Engineer: A loop tyrosine meets several binder side chains at this site on a thioredoxin domain-containing protein from the PVC group.

The target sequence is: MDPKTTNLVTKRERTIWADSWLYCEAPKLEVETWLSDVPDTKDKYILVEFWGTYCPPCRRSIPILNGFRKKFKDELVVIGISHEPVDVVKNFKEYKIEYYSAVDTQERMKKKLNVFGIPHIIIIEPKYGCIVWEGFPLLKGYELTEQTIEKILAVERKEKGK

The starting minibinder is: NLDFKPTAEELKEIIAEVESGEPGTSQISRRFMQQPGGEDFYRPLVLFFLKLKLVEAEEEDDDSEEQKEMIALYKKAIELLKKVLQ

Predicted structure:
Amino acid sequence: MDPKTTNLVTKRERTIWADSWLYCEAPKLEVETWLSDVPDTKDKYILVEFWGTYCPPCRRSIPILNGFRKKFKDELVVIGISHEPVDVVKNFKEYKIEYYSAVDTQERMKKKLNVFGIPHIIIIEPKYGCIVWEGFPLLKGYELTEQTIEKILAVERKEKGK
Amino acid sequence: NLDFKPTAEELKEIIAEVESGEPGTSQISRRFMQQPGGEDFYRPLVLFFLKLKLVEAEEEDDDSEEQKEMIALYKKAIELLKKVLQ
Repeated sequence: MDPKTTNLVTKRERTIWADSWLYCEAPKLEVETWLSDVPDTKDKYILVEFWGTYCPPCRRSIPILNGFRKKFKDELVVIGISHEPVDVVKNFKEYKIEYYSAVDTQERMKKKLNVFGIPHIIIIEPKYGCIVWEGFPLLKGYELTEQTIEKILAVERKEKGK
Repeated sequence: NLDFKPTAEELKEIIAEVESGEPGTSQISRRFMQQPGGEDFYRPLVLFFLKLKLVEAEEEDDDSEEQKEMIALYKKAIELLKKVLQ
């Protein structure tokens, strides 16, 4: 990559701890074990968080993700995927996880996205399966908020005449 | 990186691209085409992107003439892309 070209085209650069797949088709949703019910993702936005029980900012995101599920349940499926063994995640009781929860120790999606820092979130739109939001949800100035999600969902609502 | 806010010039450029019928000549289109799989499938994603930027622009409490121009350009680009994609 030409450093001169990088400097000239950067307007607002948000740090993420993964490869950028923004507006690319998301990796297939593959997990080893569901700790919750298996979600029905058809025709819904999908929020996937890669997380771990040992990760303090991941822990802080849990009540936020619970809120997203509660507010947007008709349009959005919220899924936490941990790379940790099932027993580790099942025994994690510090926070109640109210969204869909799964384990993938093989890190299938996580490796394809080259996630090297957690928590990392992708939001996938339902028509083409493409990522329309990605990053660290608690990044100052770029936080993933209910307002952010509402704006993303509004794209589809306008298309349907709502 | 596609995490950016288009300029008025970039919006005028993609409008001209769509009106001409020659795909991939605007900077916005070229950015999307550079992503994996983008050469085959960029226009619907550009449409989503522009719709999202319009939502963001309309929720900004900014009544300036510059903002009104941006909103009009977003709407024009979206309208044209919808027609081409149907």

How do they fit together?

Analyst: That residue is target Tyr23, surrounded by binder Leu2, Phe32, Leu45 and Phe49. Binder Phe41 and Pro44 rest on target Tyr128. Along the binder's third helix, Phe48 reaches target Tyr45, Glu125, Val132 and Val155, while Leu52 lies against a target helix at Lys151, Ile152 and Val155. All structures and outcomes here are computed, and none is experimentally confirmed. Each trial is compared with the parent sequence, the best design so far, and its mutations carry forward only if it improves on that design.

Engineer: What happens with Lys5Arg, Arg31Lys, Val55Asn and Glu59Gln?

Analyst: Predicted affinity decreases sharply. In the third helix, Val55 leans on target Lys151, whereas asparagine only grazes that area. Gln59 keeps its Lys151 contact, and the other two positions have little contact to lose. Trading a nonpolar side chain for an amide at 55 is a plausible cause, though it is not isolated.

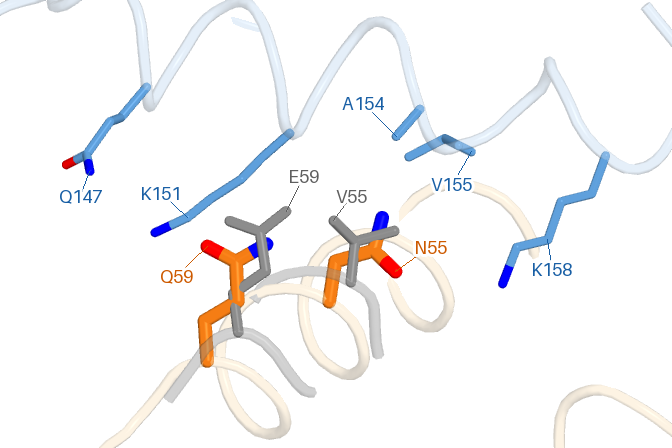
Val55Asn and Glu59Gln, with old side chains gray, new ones orange, and target residues including Lys151, Ala154 and Val155 blue. Here and below, any dashes link polar atoms that lie close in one sampled model; the text goes by what most predictions agree on, which may be fewer bonds.

Engineer: And Arg31Ile with Lys51Trp?

Analyst: The pair is predicted to diminish binding greatly. Lys51 originally lies against target Val155, while Arg31, in the second helix, has no lasting target contact. The mutant cannot be placed reliably, so crowding by the bulky tryptophan is only a guess.

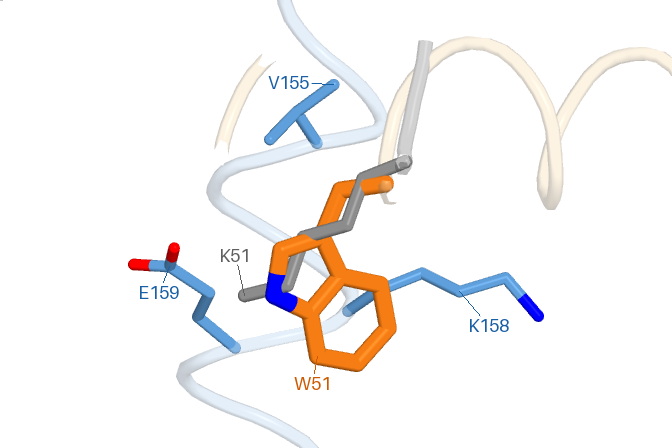
Lys51Trp beside target Val155, Lys158 and Glu159.

Engineer: How about Phe41Val, Lys51Ile, Glu58Asp and Glu59Gln?

Analyst: Predicted affinity is essentially unchanged, so the parent sequence stays. Ile51 keeps target Val155 and adds Lys158 and Glu159, whose backbones also gain hydrogen bonds from binder Lys82. The smaller Val41, however, nearly loses target Tyr128. The gains and losses may cancel.

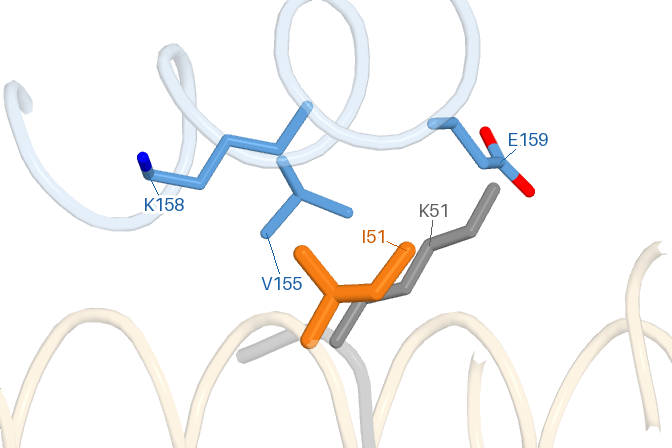
Lys51Ile with target Val155, Lys158 and Glu159.

Engineer: What do Lys5Arg, Phe41Leu, Pro44Tyr and Phe48Leu do?

Analyst: They are expected to reduce affinity severely, and no dependable arrangement emerges. The mutations alter both residues resting on target Tyr128 and remove the Phe48 ring that spans the target's strands and helix. Leucine may cover that surface poorly, but the blame could be shared.

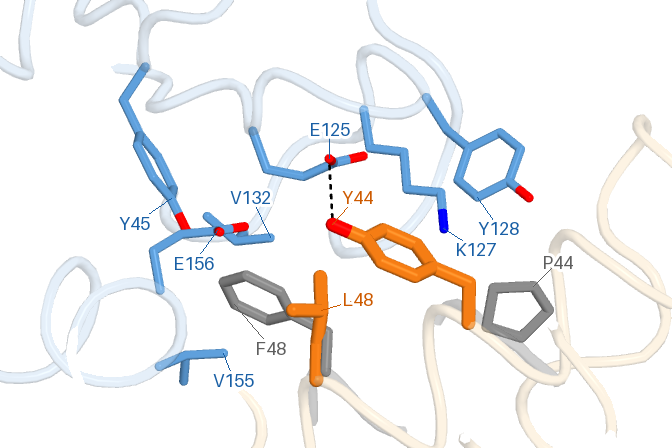
Phe48Leu and Pro44Tyr near target Tyr45, Glu125, Tyr128, Val132 and Val155.

Engineer: Suppose the trial combines Lys5Gln, Thr7Ser, Phe48Tyr and Leu52Met.

Analyst: Predicted affinity decreases steeply, with the binder's placement uncertain. Loop residues 5 and 7 only brush target Lys11 in the parent sequence, so suspicion falls on 48 and 52. An added hydroxyl or a longer, unbranched chain may fit their largely nonpolar surroundings badly.

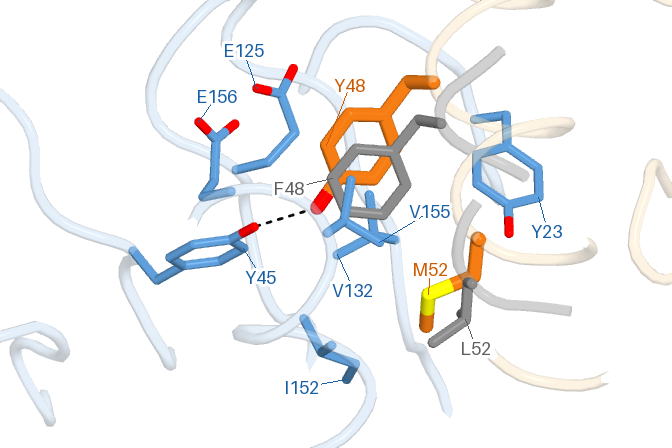
Phe48Tyr and Leu52Met among target Tyr23, Tyr45, Val132, Ile152 and Val155.

Engineer: What about Gln35Arg and Pro44Lys?

Analyst: Together they are predicted to diminish binding. Loop residue 35 moves its hydrogen bond from the backbone of target Leu22 to that of Tyr23. Lys44 still touches target Tyr128, but binder Phe48 loses target Tyr45. Proline's rigidity may help position the start of the third helix.

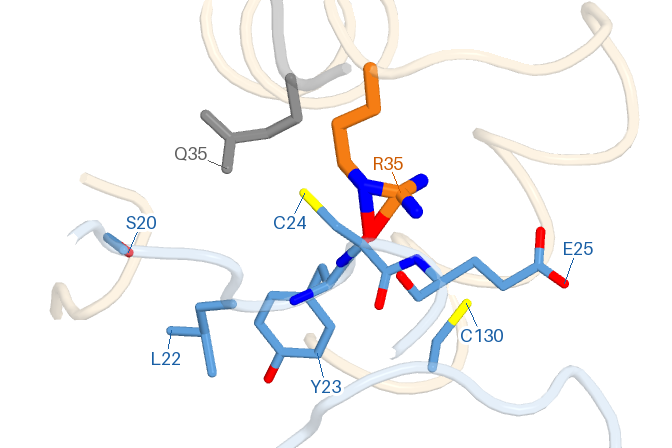
Gln35Arg alongside target Leu22, Tyr23 and Cys24.

Engineer: And Gln35Arg, Leu45Tyr, Lys51Gln and Glu59Met?

Analyst: Predicted affinity increases, and this becomes the parent sequence. In the third helix, binder Tyr45 keeps leucine's contacts with target Tyr23 and Cys130 and extends to Cys24, Glu25 and Tyr128. Gln51 adds a hydrogen bond to target Glu159, Met59 stays on Lys151, and Arg35 touches Cys24 without glutamine's backbone bond. Binder Leu2 also gains target Leu22. A broad ring bridging two target loops is an appealing explanation, but no single mutation can take the credit.

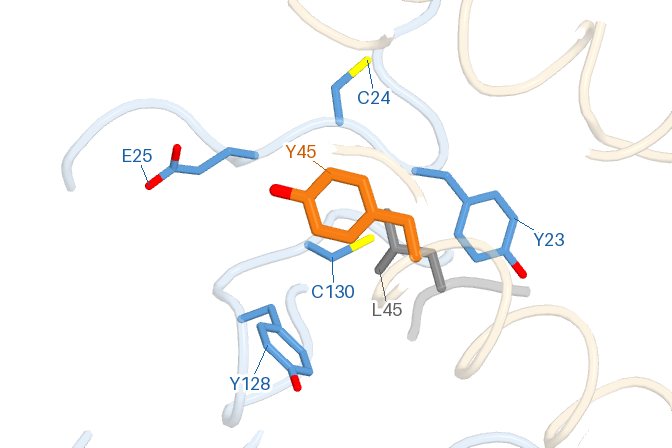
Leu45Tyr amid target Tyr23, Cys24, Glu25, Tyr128 and Cys130.

Engineer: From there, how do Glu13Asp, Arg30His, Arg35Lys and Leu52Gln fare?

Analyst: They are expected to reduce affinity greatly, leaving no trustworthy model of the complex. Positions 13 and 30 have no stable target contact in the parent sequence, and 35 keeps its charge. My main suspect is polar glutamine where leucine meets target Ile152 and Val155.

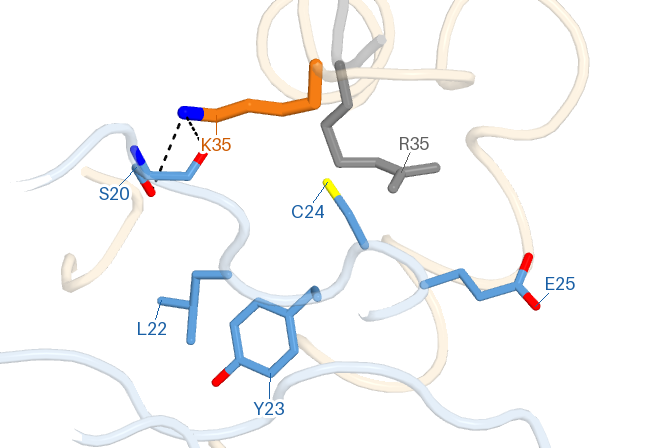
Arg35Lys near target Ser20, Leu22, Tyr23 and Cys24.

Engineer: What comes of Phe4His with Leu52Met?

Analyst: Predicted affinity decreases. Neither residue at loop position 4 holds the target. Met52 keeps target Ile152 but trades Lys151 and Val155 for Tyr23. The binder shifts, and despite some new contacts, its Phe48 loses target Tyr45 and Val155. Leucine's branched shape may seat this helix better.

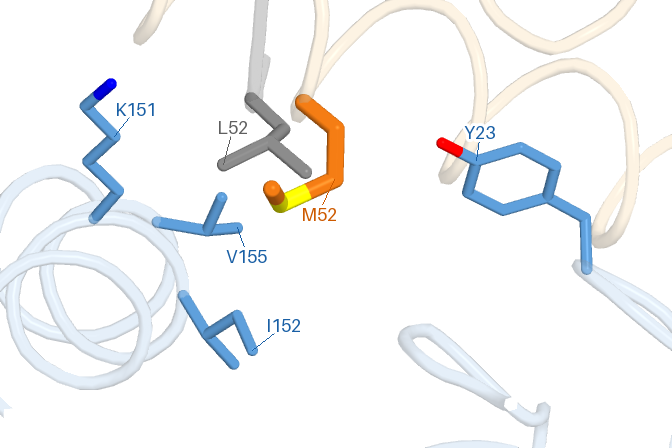
Leu52Met with target Tyr23, Lys151, Ile152 and Val155.

Engineer: And Leu2Met with Gln34Ala?

Analyst: This pair is predicted to boost binding, and both mutations enter the parent sequence. Met2, in the N-terminal loop, touches target Leu22 and Tyr23 just as leucine does. Position 34, in the second helix, has no steady partner on the target, and binder Asp3 loses its salt bridge to target Arg14. The contacts do not explain the gain.

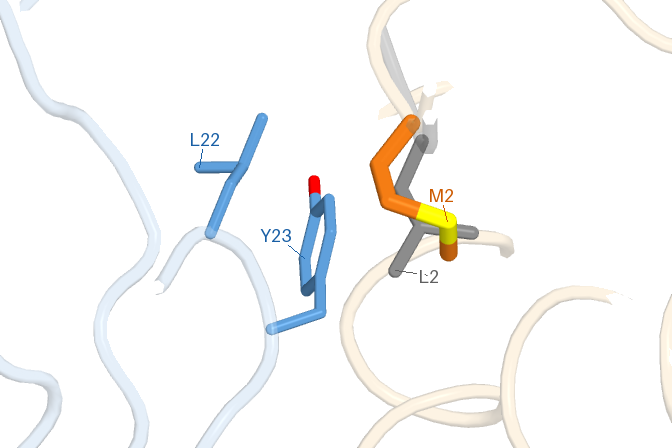
Leu2Met beside target Leu22 and Tyr23.

Engineer: How does Ile28Leu with Phe32Gln turn out?

Analyst: Predicted affinity decreases markedly. Both sit in the second helix, where Leu28 merely brushes target Leu8. Gln32 replaces ring packing against target Tyr23 with a backbone hydrogen bond, the binder moves, and Met2 loses target Leu22. That bond seems a poor substitute for aromatic contact.

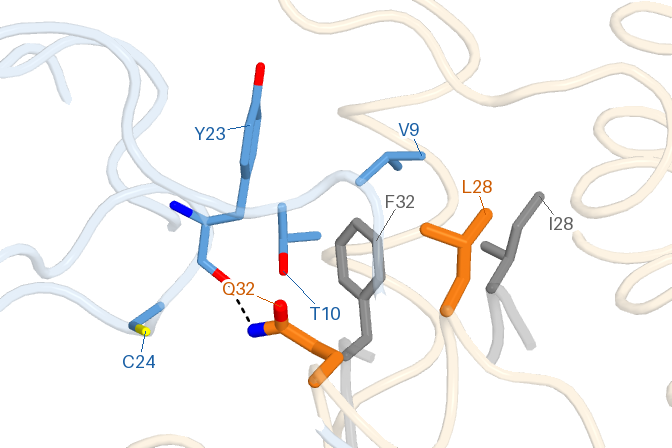
Phe32Gln and Ile28Leu near target Val9, Thr10, Tyr23 and Cys24.

Engineer: What about Phe41Glu, Leu52Met, Leu54Pro and Glu56Val?

Analyst: The set is expected to reduce affinity drastically, and the bound geometry is unresolved. Leu54 and Glu56 scarcely reach the target, but a proline mid-helix could distort the binder. Putting a charge beside target Tyr128 and replacing Leu52 may add to the cost.

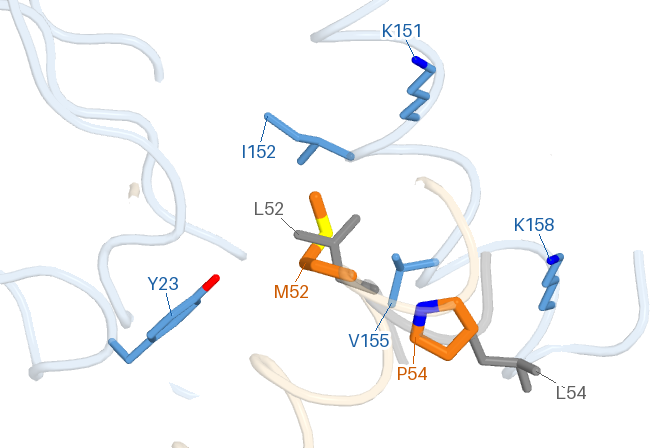
Leu52Met and Leu54Pro facing target Lys151, Ile152, Val155 and Lys158.

Engineer: Take Met2Ile, Phe32Gln, Tyr45Arg and Gln51Asn.

Analyst: They are predicted to diminish binding substantially. In a shifted complex, Arg45 keeps target Tyr23 and Cys24 but loses Glu25, Tyr128 and Cys130. Ile2 loses target Leu22, Gln32 only skims that loop, and the shorter Asn51 lacks the hydrogen bond to target Glu159. New contacts from binder Leu54 and Glu56 apparently cannot compensate.

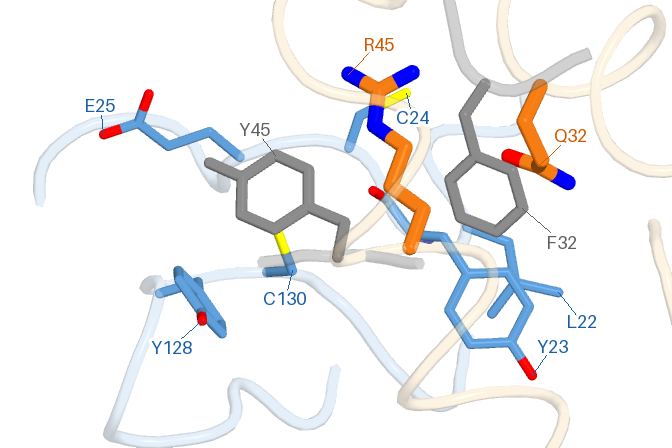
Tyr45Arg and Phe32Gln with target Tyr23, Cys24, Tyr128 and Cys130.

Engineer: And Phe32Gln paired with Pro44Lys?

Analyst: Predicted affinity decreases. Gln32 bonds to the backbone of target Leu22 instead of resting on Tyr23. Lys44 stays on target Tyr128, but as the binder shifts, Phe41 loses that ring and Met2 loses Leu22. Either mutation could be loosening the fit.

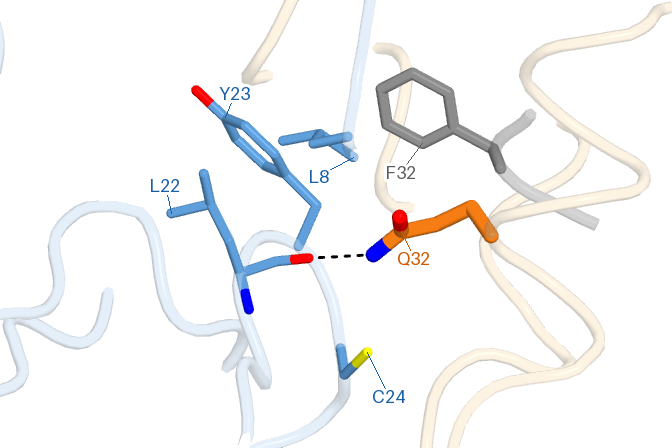
Phe32Gln beside target Leu22, Tyr23 and Cys24.

Engineer: What follows from Asp3Gln, Phe32Leu, Arg35Met and Leu54Tyr?

Analyst: Predicted affinity decreases heavily, with no credible placement. In the current parent sequence, Arg35 hydrogen-bonds to target Ser20 and the backbone of Leu22, which a methionine side chain cannot reproduce. The Phe32 ring also disappears. These losses seem likelier causes than changes at the peripheral positions 3 and 54.

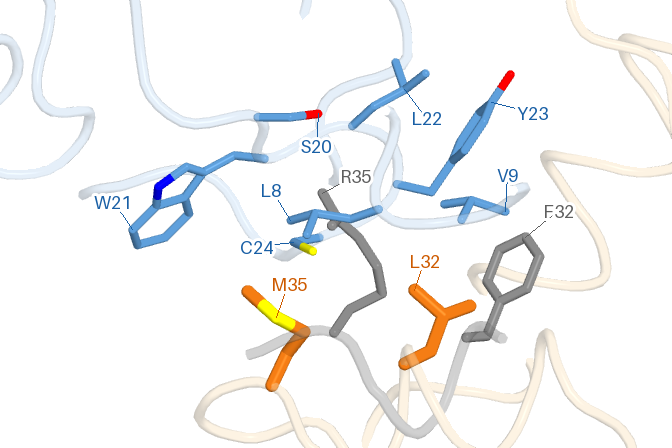
Arg35Met and Phe32Leu near target Ser20, Leu22, Tyr23 and Cys24.

Engineer: How about Met2Leu and Arg43Asn?

Analyst: They are expected to reduce affinity strongly. Leu2 retains target Tyr23 but not Leu22, and binder Phe41 loses target Tyr128. Leucine does reach Leu22 in an earlier parent sequence, so the reversion may not be the whole story. Position 43 has no stable target contact but could affect how the third helix begins.

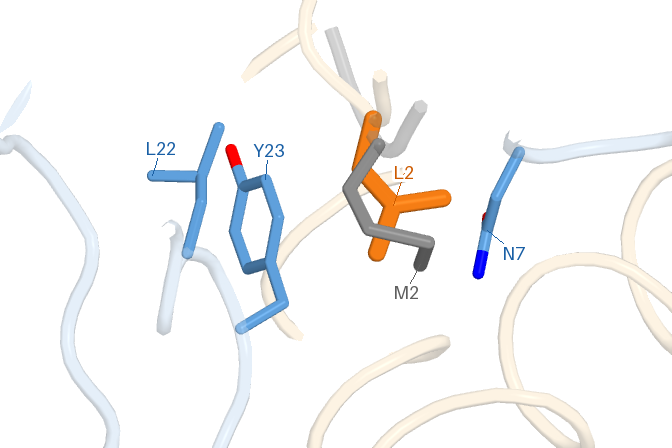
Met2Leu with target Asn7, Leu22 and Tyr23.

Engineer: What does Ile14Leu with Pro44Lys give?

Analyst: A large decrease in predicted affinity, without a reliable bound structure. Ile14, in the first helix, has no regular target contact, so any effect there is probably through the fold. Lysine again replaces the compact proline next to target Tyr128.

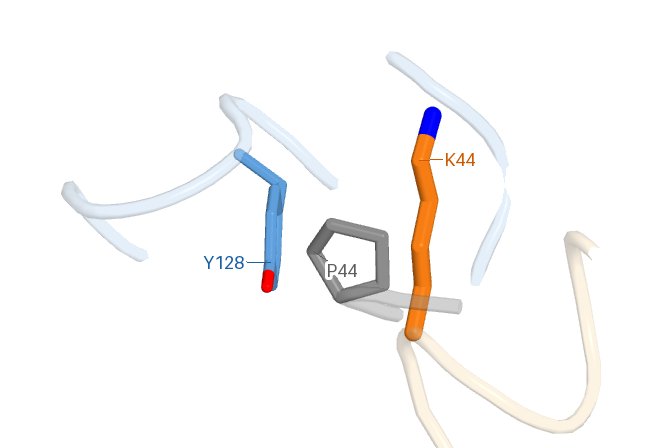
Pro44Lys beside target Tyr128.

Engineer: And Pro44Lys with Lys75Glu?

Analyst: This trial is also predicted to diminish binding greatly, and its geometry is uncertain. Lys75, in the fourth helix, lies outside the interface. Every trial replacing Pro44 fares worse, which suggests proline suits the spot by target Tyr128, although it never changes alone.

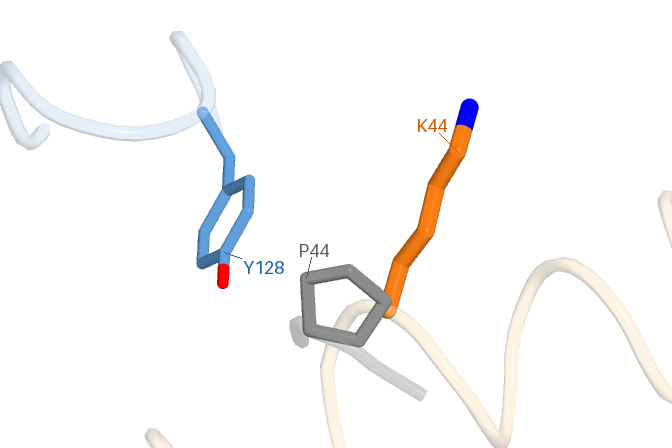
Pro44Lys and the neighboring target Tyr128.

Engineer: Which design is best overall?

Analyst: The one carrying Leu2Met, Gln34Ala, Gln35Arg, Leu45Tyr, Lys51Gln and Glu59Met. Its predicted affinity increases greatly over the start, and its interface is modelled with confidence.

Its sequence is: NMDFKPTAEELKEIIAEVESGEPGTSQISRRFMARPGGEDFYRPYVLFFLQLKLVEAEMEDDDSEEQKEMIALYKKAIELLKKVLQ

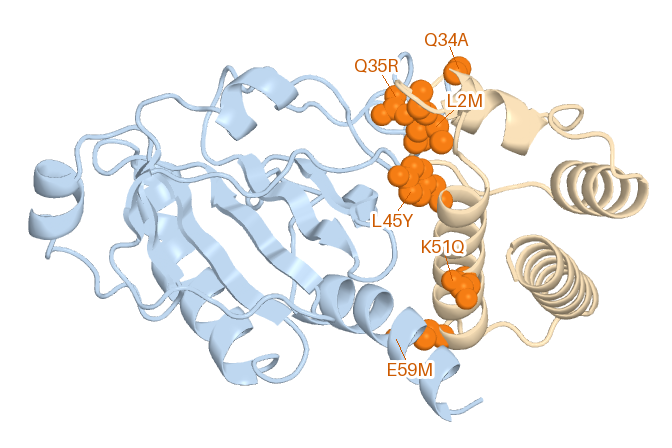
The whole final complex, with the target pale blue, the binder pale orange, and side chains that differ from the start as orange spheres.

Engineer: So what does this target want from a binder?

Analyst: The predictions favor nonpolar and aromatic side chains around target Tyr23: binder Met2, Phe32 and Phe49, with a tyrosine at 45 bridging to target Tyr128. Binder Phe41 and Pro44 cover that second ring. Phe48 spans the target's strands and helix, and the branched Leu52 and Val55 lie along the helix near Val155.

Polar contacts line the edges. Binder Arg35 bonds to target Ser20 and Leu22, and Gln51 to target Glu159, while binder Glu58 and Lys82 form salt bridges with target Lys158 and Glu159, respectively.

Because the mutations come in groups, single-position preferences remain inferences. Still, the predictions favor avoiding polar replacements at 32, 52 and 55, methionine at 52, arginine at 45, substitutions for Pro44 or Phe48, and proline in the middle of the third helix.